# Nanobody substitutions against a molybdopterin dinucleotide-binding domain

The surface covered by the nanobody combines short, partly hydrophobic strands, an adjoining acidic loop and segments near both ends of the target chain. The target is a molybdopterin dinucleotide-binding domain-containing protein from Gemmatimonadaceae, and the sequence shown may be a single domain of it.

Target: MSPLYKRPQSARPMRVAHFQATRLSDPERGPQVRINADEAKQRMLEDGELVIVEGPRRQQLATLLIDDTLKRGDVAVRDVAGVAPSEIVYILKPDLDAPPEVGRFV

Starting nanobody: EVQLVESGGGLVQAGDSLRLSCTASGRTFSSDFVAWFRQAPGKEREFVSVILQRLGLTDYADSVRGRFSISADSAKNTVYLQMNSLKPEDTAVYYCAVSTKNVGPRIRNPKNVDHWGQGTQVTVSS

Structure prediction before any mutation:
Amino acid sequence: MSPLYKRPQSARPMRVAHFQATRLSDPERGPQVRINADEAKQRMLEDGELVIVEGPRRQQLATLLIDDTLKRGDVAVRDVAGVAPSEIVYILKPDLDAPPEVGRFV
Amino acid sequence: EVQLVESGGGLVQAGDSLRLSCTASGRTFSSDFVAWFRQAPGKEREFVSVILQRLGLTDYADSVRGRFSISADSAKNTVYLQMNSLKPEDTAVYYCAVSTKNVGPRIRNPKNVDHWGQGTQVTVSS
């Protein structure tokens, strides 16, 4: 867990409601989360973006997909380590509130 | 304007390892996401790996997951790609890529890359 990152105070929790296996039709395996469109909009997230998944034990990058079969407040996870059914997670936009930096790697 | 310089490519045998480096210089853009792409002859550039440097969080294309490792050294303004267990299908020109902060989370799509390096050739013989 990065010591420099702090979750925004306004972050809204979500509940791990489903665990999904990689489908044969998926182009790739790897960490993925699905949430409905309203939850994505509230967090200023768009389909296909990399997002931070902060669970009780770790943070991970995952690809976000919008899935309107899910209820508000629920998240479905695929290949996301360190979470259990019904646990609380946060789906976060990478810190875009930081001031602009010089064009170098950080 | 940001300039990206890749290095570390070469000719190796299957099973070997290589470490690529990407050093940034110049000014203006902040980018939390740095990615590696590769392009084999006759193919489109494809995503290889990405790091969100500030948090040390990473992701990988499925074809390289478990074999490649991306890392950063902020003191040197450098990102590395450690490539282990190389295969002939890893043969490609490898490019370092950055995006502006607003489109950084979409960096996996090459259309969202703002700056490319010149590339470094990796050739893996069988």
């Amino acid at each position: 867990m990065s010591p420099l990152y702090k979750r925004p105070q306004s972050a809204r929790p979500m509940r791990v409601a489903h665990f999904q296996a990689t489908r044969l039709s998926d182009p790739e395996r790897g960490p993925q989360v699905r949430i409905n469109a309203d939850e994505a909009k509230q967090r200023m997230l768009e389909d296909g973006e990399l997002v931070i998944v902060e669970g009780p034990r770790r943070q991970q990058l995952a690809t976000l997909l919008i899935d309107d079969t899910l209820k508000r407040g629920d998240v479905a996870v695929r290949d996301v380590a360190g979470v259990a059914p019904s646990e609380i997670v946060y789906i976060l936009k990478p810190d875009l509130d930081a001031p602009p930096e010089v064009g170098r790697f950080v | 304007e940001v300039q990206l310089v890749e290095s570390g490519g070469g000719l190796v045998q299957a099973g070997d390892s290589l470490r690529l480096s990407c050093t940034a210089s110049g000014r203006t853009f902040s980018s939390d996401f740095v990615a590696w792409f590769r392009q084999a002859p006759g193919k489109e550039r494809e995503f290889v790996s990405v790091i969100l440097q500030r948090l040390g969080l990473t992701d990988y294309a499925d074809s390289v997951r478990g074999r490649f490792s991306i890392s950063a050294d902020s003191a040197k303004n450098t990102v590395y790609l450690q490539m282990n267990s190389l295969k002939p299908e890893d043969t490609a020109v490898y490019y370092c890529a950055v995006s502006t902060k607003n489109v950084g989370p979409r960096i996996r799509n090459p259309k969202n890359v703002d700056h490319w390096g010149q590339g470094t050739q990796v050739t893996v013989s069988s």

Residues are numbered sequentially along each chain, not by an antibody scheme. All structures and outcomes here are computed, with nothing measured in an assay. Each candidate is compared with the working design, the best found up to that point.

## 1. T28L

T28L, in CDR1, leaves predicted binding essentially unchanged. The binder's Thr28 only grazes target Gly103, and leucine finds no lasting partner, so the added hydrophobic surface appears to go unused. The starting sequence remains the working design.

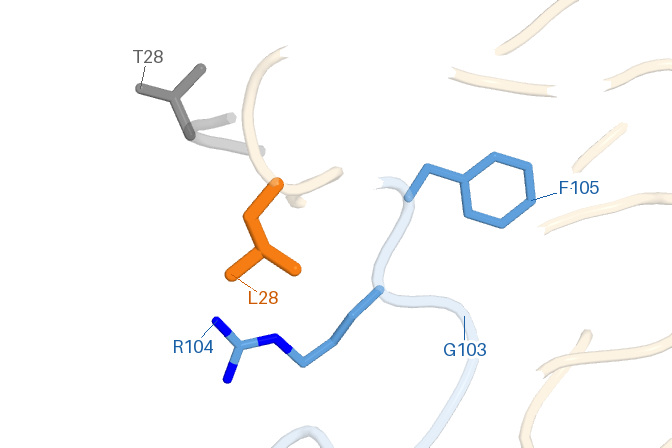
T28L near target Gly103, Arg104 and Phe105, with the old side chain in gray, the new one in orange and target residues in blue. Each close-up shows one of several predicted models, with close polar atoms joined by dashes; the discussion ignores those that don't recur across predictions.

## 2. P105L

With P105L in CDR3, the nanobody is predicted to bind far more weakly. Its Pro105 rests against target Glu49 and Pro94 and forms a main-chain hydrogen bond with target Leu50. The leucine variant adopts a different pose, in which the new residue merely brushes target Glu28, Arg29 and Thr63. Proline's ring restricts the backbone, and may hold the loop in the shape this hydrogen bond requires.

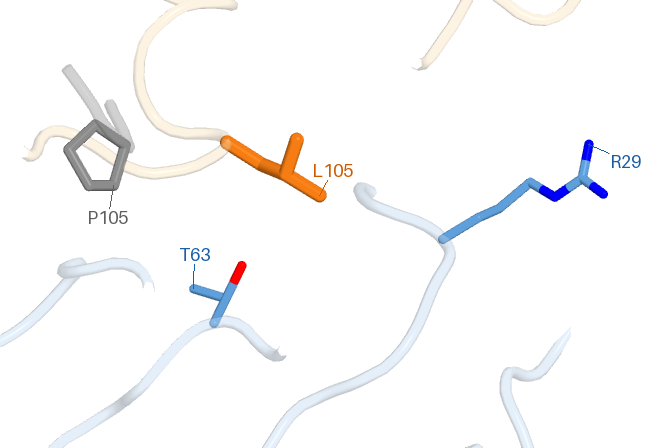
P105L with target Arg29 and Thr63, the old binder overlaid on the new pose.

## 3. T58I

The CDR2 substitution T58I brings a large predicted loss. Threonine and isoleucine both make only marginal contact with target Leu61, but the pose shifts. Binder Arg54 gains a hydrogen bond to the backbone of target Ala98, while binder Val50, Asn77 and Pro105 lose their packing against target Leu50, Arg104 and Pro94, respectively. The local contacts do not explain the loss, although the threonine hydroxyl may help shape CDR2.

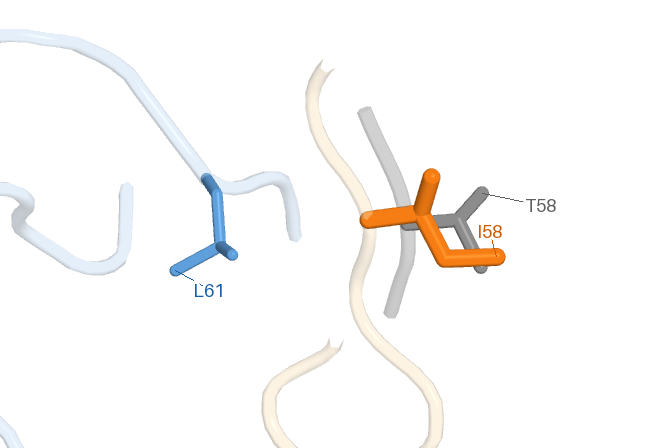
T58I beside target Leu61.

## 4. R106W

R106W, in CDR3, is predicted to boost binding, and this candidate becomes the working design. The binder's Arg106 forms salt bridges with target Glu46 and Glu49, whereas tryptophan packs against both residues. The pose shifts, and binder Arg108 gains a hydrogen bond to the backbone of target Gly48 and packing against target Thr63. Binder Val50 and Asn77 lose their contacts with target Leu50 and Arg104.

Exposed salt bridges compete with water and often contribute little. A broad ring lying over the glutamates' methylene groups, together with a better seated Arg108, plausibly outweighs them.

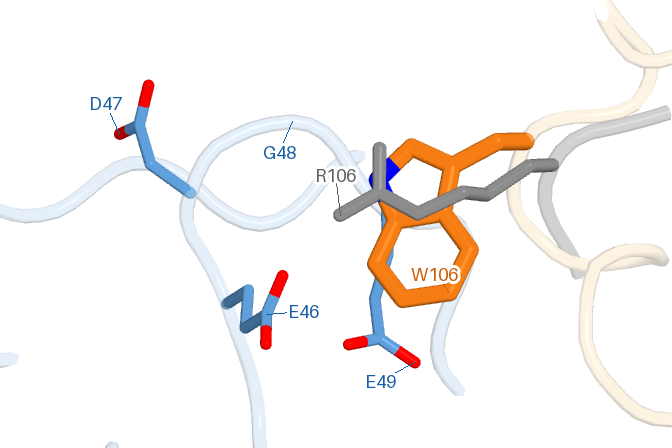
R106W beside the target segment Glu46, Asp47, Gly48 and Glu49.

## 5. P105F

P105F scores far below the working design. No reliable pose emerges, so the phenylalanine's contacts cannot be described. An aromatic ring evidently does not replace proline's fit against target Glu49 and Pro94, perhaps because it adds bulk while freeing the backbone that pairs with target Leu50.

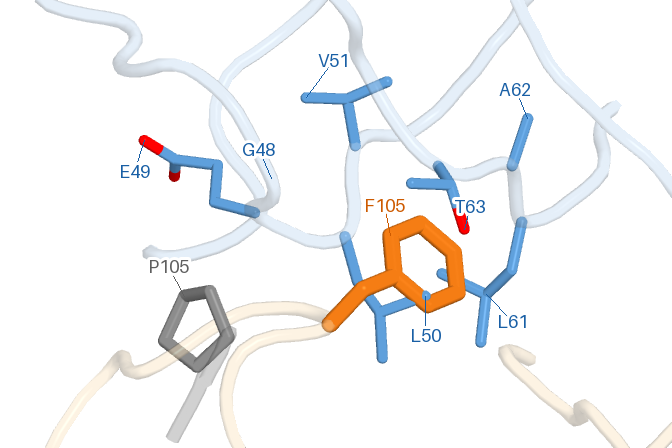
P105F overlaid on the earlier design's pose, near target Glu49, Leu50, Leu61 and Thr63.

## 6. L57F

In CDR2, L57F is predicted to be severely damaging. The binder's Leu57 lies across target Ile52, Gln59, Gln60 and Leu61, and with phenylalanine the complex cannot be modelled with confidence. Both side chains are hydrophobic, which suggests that this patch selects for size and shape as well.

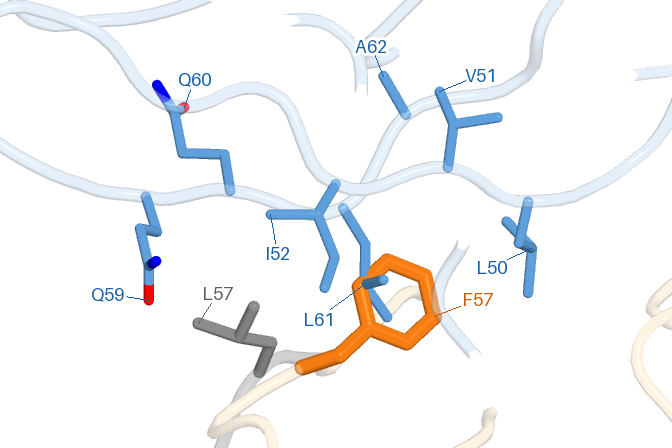
L57F overlaid on the earlier design's pose, near target Ile52, Gln59, Gln60 and Leu61.

## 7. P105L

Made in the design carrying Trp106, P105L again gives a large predicted loss. This time no dependable pose is found. The neighbouring tryptophan therefore does not appear to compensate for removing the proline that meets target Glu49, Leu50 and Pro94.

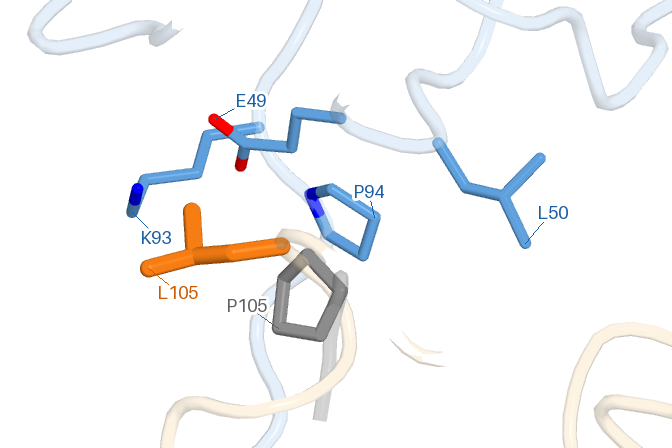
P105L near target Glu49, Leu50, Lys93 and Pro94.

## 8. R108N

R108N, in CDR3, is predicted to diminish binding sharply. The binder's Arg108 hydrogen bonds to target Thr63 and the backbone of target Gly48, and packs against target Leu50 and Thr63. Asparagine keeps none of these contacts, and binder Pro105 loses its packing against target Pro94. The amide can donate hydrogen bonds, but is probably too short to reach the same partners.

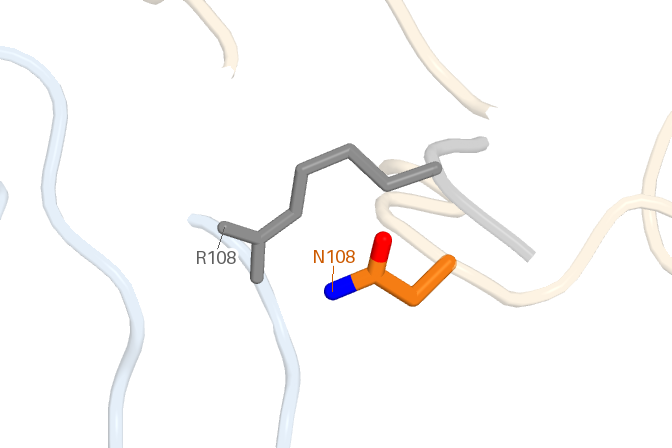
R108N, with the old binder overlaid on the new pose and no target residue close enough to draw.

## 9. Q53P

The CDR2 candidate Q53P is predicted to bind more weakly. Neither glutamine nor proline holds a steady target contact here, so the effect seems indirect. As the pose shifts, binder Leu55 gains contact with target Leu4, but binder Leu52 separates from target Ile52 and Leu61. Proline may distort the loop and displace its hydrophobic neighbour.

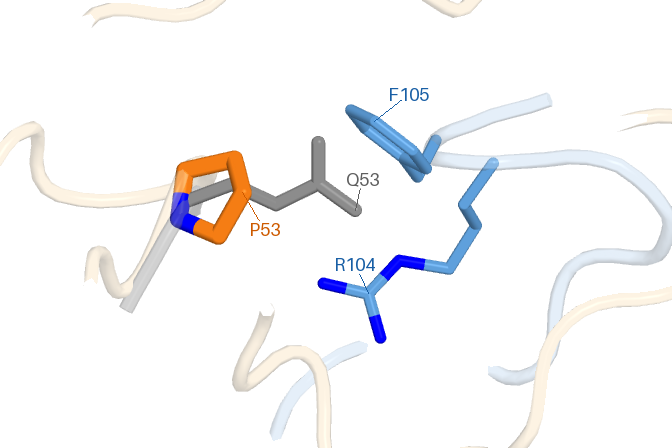
Q53P near target Arg104 and Phe105.

## 10. P105K

P105K produces a predicted loss. Lysine forms a salt bridge with target Glu46 and still packs against target Glu49, but lacks proline's contact with target Pro94 and its main-chain bond to target Leu50. Binder Trp106 loses both glutamates and binder Phe33 loses target Leu50, although binder Asp59 now touches target Leu61. The matching charge may explain why lysine costs less than leucine or phenylalanine, yet it does not restore the loop's fit.

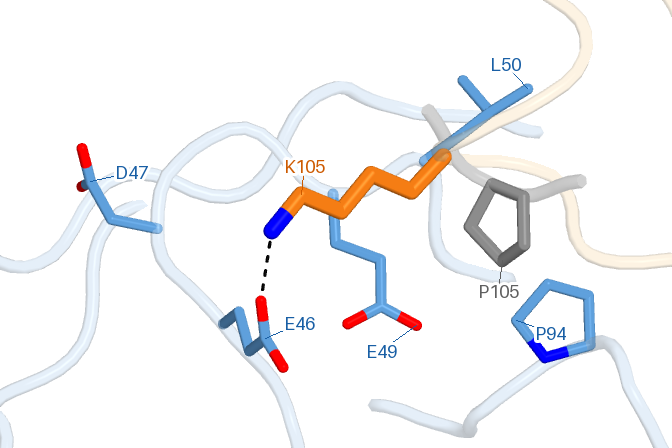
P105K with target Glu46, Asp47, Glu49, Leu50 and Pro94.

## 11. F29N

F29N, in CDR1, is predicted to bind more tightly and is carried forward alongside R106W. The binder's Phe29 has no persistent target contact in the preceding design, and neither does the asparagine. Elsewhere, binder Arg54 gains packing against target Leu4, while binder Arg108 stops packing against target Thr63 but keeps its hydrogen bond. These contacts do not clearly account for the gain. A smaller, polar residue may let CDR1 settle more favorably.

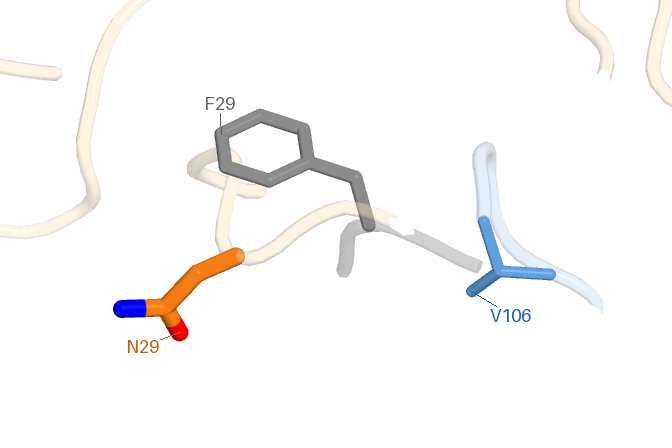
F29N near target Val106.

## 12. R108L

A large predicted loss follows R108L. Leucine preserves the packing against target Leu50, but its side chain cannot hydrogen bond to target Gly48 or Thr63. Binder Pro105 also loses its contact with target Glu49 and its main-chain bond to Leu50, and a new hydrogen bond from binder Asp62 to the backbone of target Arg29 does not compensate. Hydrophobic contact alone seems insufficient to secure CDR3.

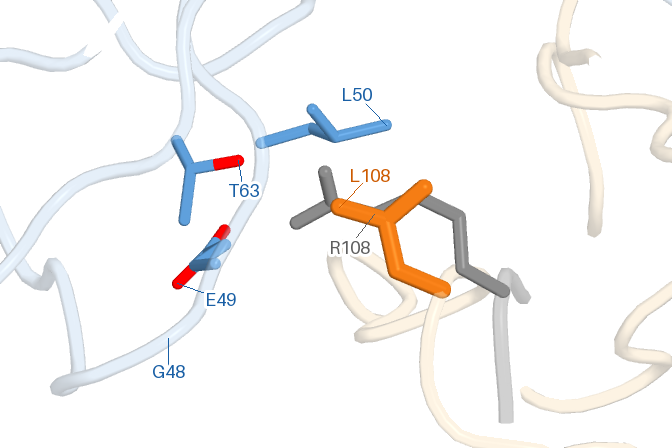
R108L with target Gly48, Glu49, Leu50 and Thr63.

## 13. Q53R

Q53R is predicted to be tolerated, with no clear gain, and is not retained. In the current working design, Gln53 packs against target Phe105, which arginine only skims. Binder Val79 also loses contact with that ring, and binder Arg54 with target Leu4. Considered with Q53P, this suggests that backbone freedom matters more at this position than a particular side-chain contact.

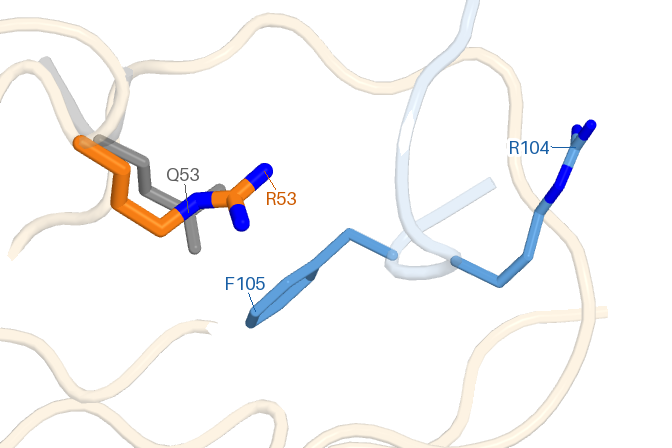
Q53R beside target Arg104 and Phe105.

## 14. R108V

R108V scores far below the working design. Valine makes no stable target contact, giving up arginine's interactions with target Gly48, Leu50 and Thr63. The pose shifts, separating binder Ala24 and Val34 from target Phe105, and binder Leu52 from target Ile52. The three replacements together imply that position 108 needs both reach and hydrogen-bond donors.

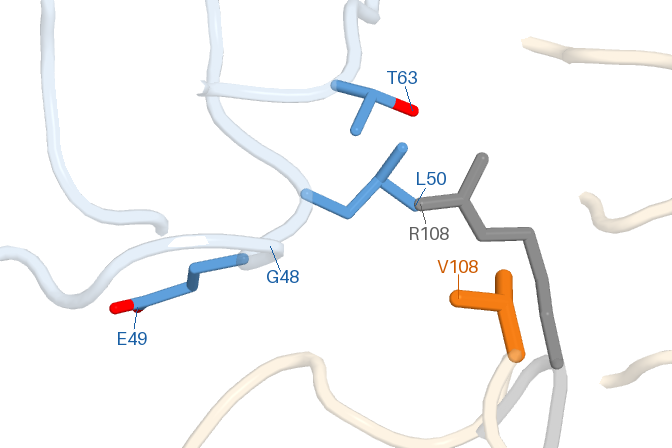
R108V near target Gly48, Glu49, Leu50 and Thr63.

## 15. L57R

L57R is predicted to diminish binding greatly, and yields no trustworthy pose. It puts a long, charged side chain where leucine covers target Ile52, Gln59, Gln60 and Leu61. Since phenylalanine fares similarly, excess size is a plausible shared cause, with the cost of burying a charge possibly adding to it here.

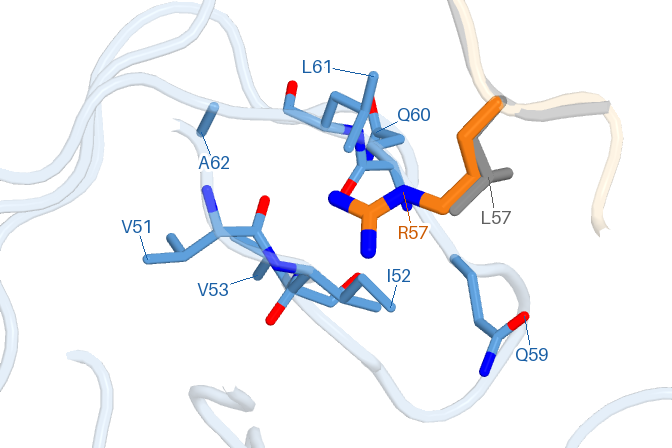
L57R overlaid on the earlier design's pose, near target Ile52, Gln59, Gln60 and Leu61.

## 16. L55V

The CDR2 substitution L55V is predicted to be neutral, so the working design stands. Valine packs against target Leu4 and Tyr5 just as leucine does, suggesting that a smaller aliphatic group suffices. Binder Trp106 gains a hydrogen bond to the backbone of target Asp47 and binder Arg108 regains packing against target Thr63, while binder Arg54 loses target Leu4.

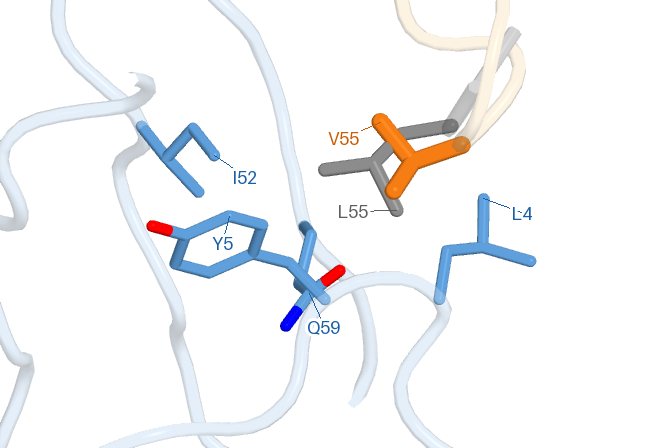
L55V with target Leu4, Tyr5, Ile52 and Gln59.

## 17. R27K

Predicted binding is about the same with R27K, in CDR1, and the substitution is not kept. The binder's Arg27 makes only slight contact with target Val106, and lysine has no steady partner. Binder Asp62 gains a hydrogen bond to the backbone of target Arg29, without evident benefit. Exchanging one basic residue for another seems to matter little at this edge of the interface.

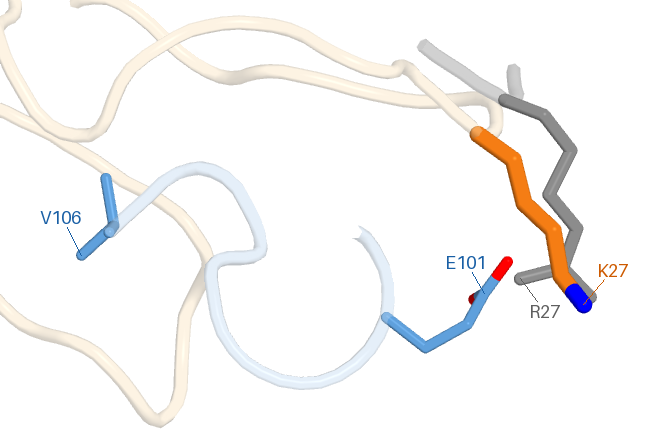
R27K near target Glu101 and Val106.

## The resulting design and what the target favors

The best design overall is F29N/R106W, which has a confidently modelled interface and is predicted to bind more tightly than the starting nanobody.

Final nanobody: EVQLVESGGGLVQAGDSLRLSCTASGRTNSSDFVAWFRQAPGKEREFVSVILQRLGLTDYADSVRGRFSISADSAKNTVYLQMNSLKPEDTAVYYCAVSTKNVGPWIRNPKNVDHWGQGTQVTVSS

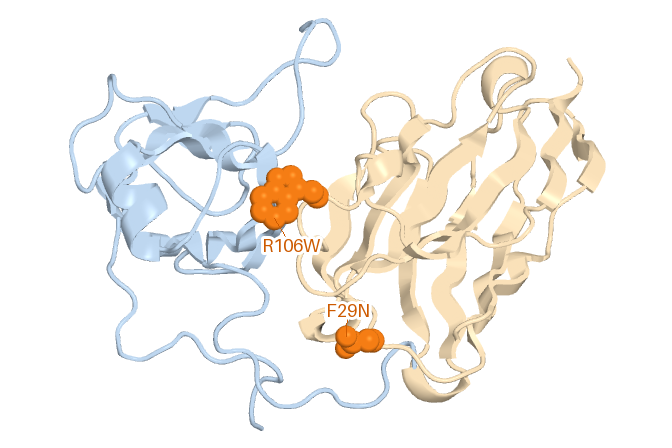
The whole final complex, with the target in pale blue, the binder in pale orange and the F29N/R106W side chains as orange spheres.

The predictions favor a CDR3 closely fitted to the target's Glu46 to Leu50 segment. Binder position 105 prefers proline, with its main chain bonded to target Leu50. Position 106 does better with tryptophan than arginine against the two glutamates. Position 108 favors arginine, long enough to pack against target Leu50 while hydrogen bonding to target Gly48 and Thr63.

The hydrophobic strand surface favors leucine at binder position 57, with binder Phe33 and Leu52 covering nearby residues. Either leucine or valine at position 55 suits target Leu4 and Tyr5. Target Phe105 nestles among binder Leu4, Cys22, Ala24, Val34 and Val79, although no substitution tests these residues. In CDR1, asparagine is preferred to phenylalanine at position 29, while positions 27 and 28 tolerate the changes tried.

The predictions argue against replacing the binder's Pro105, shortening Arg108, enlarging Leu57, or introducing proline at 53 or isoleucine at 58. On this surface, preserving loop shape and close packing appears more valuable than adding a salt bridge.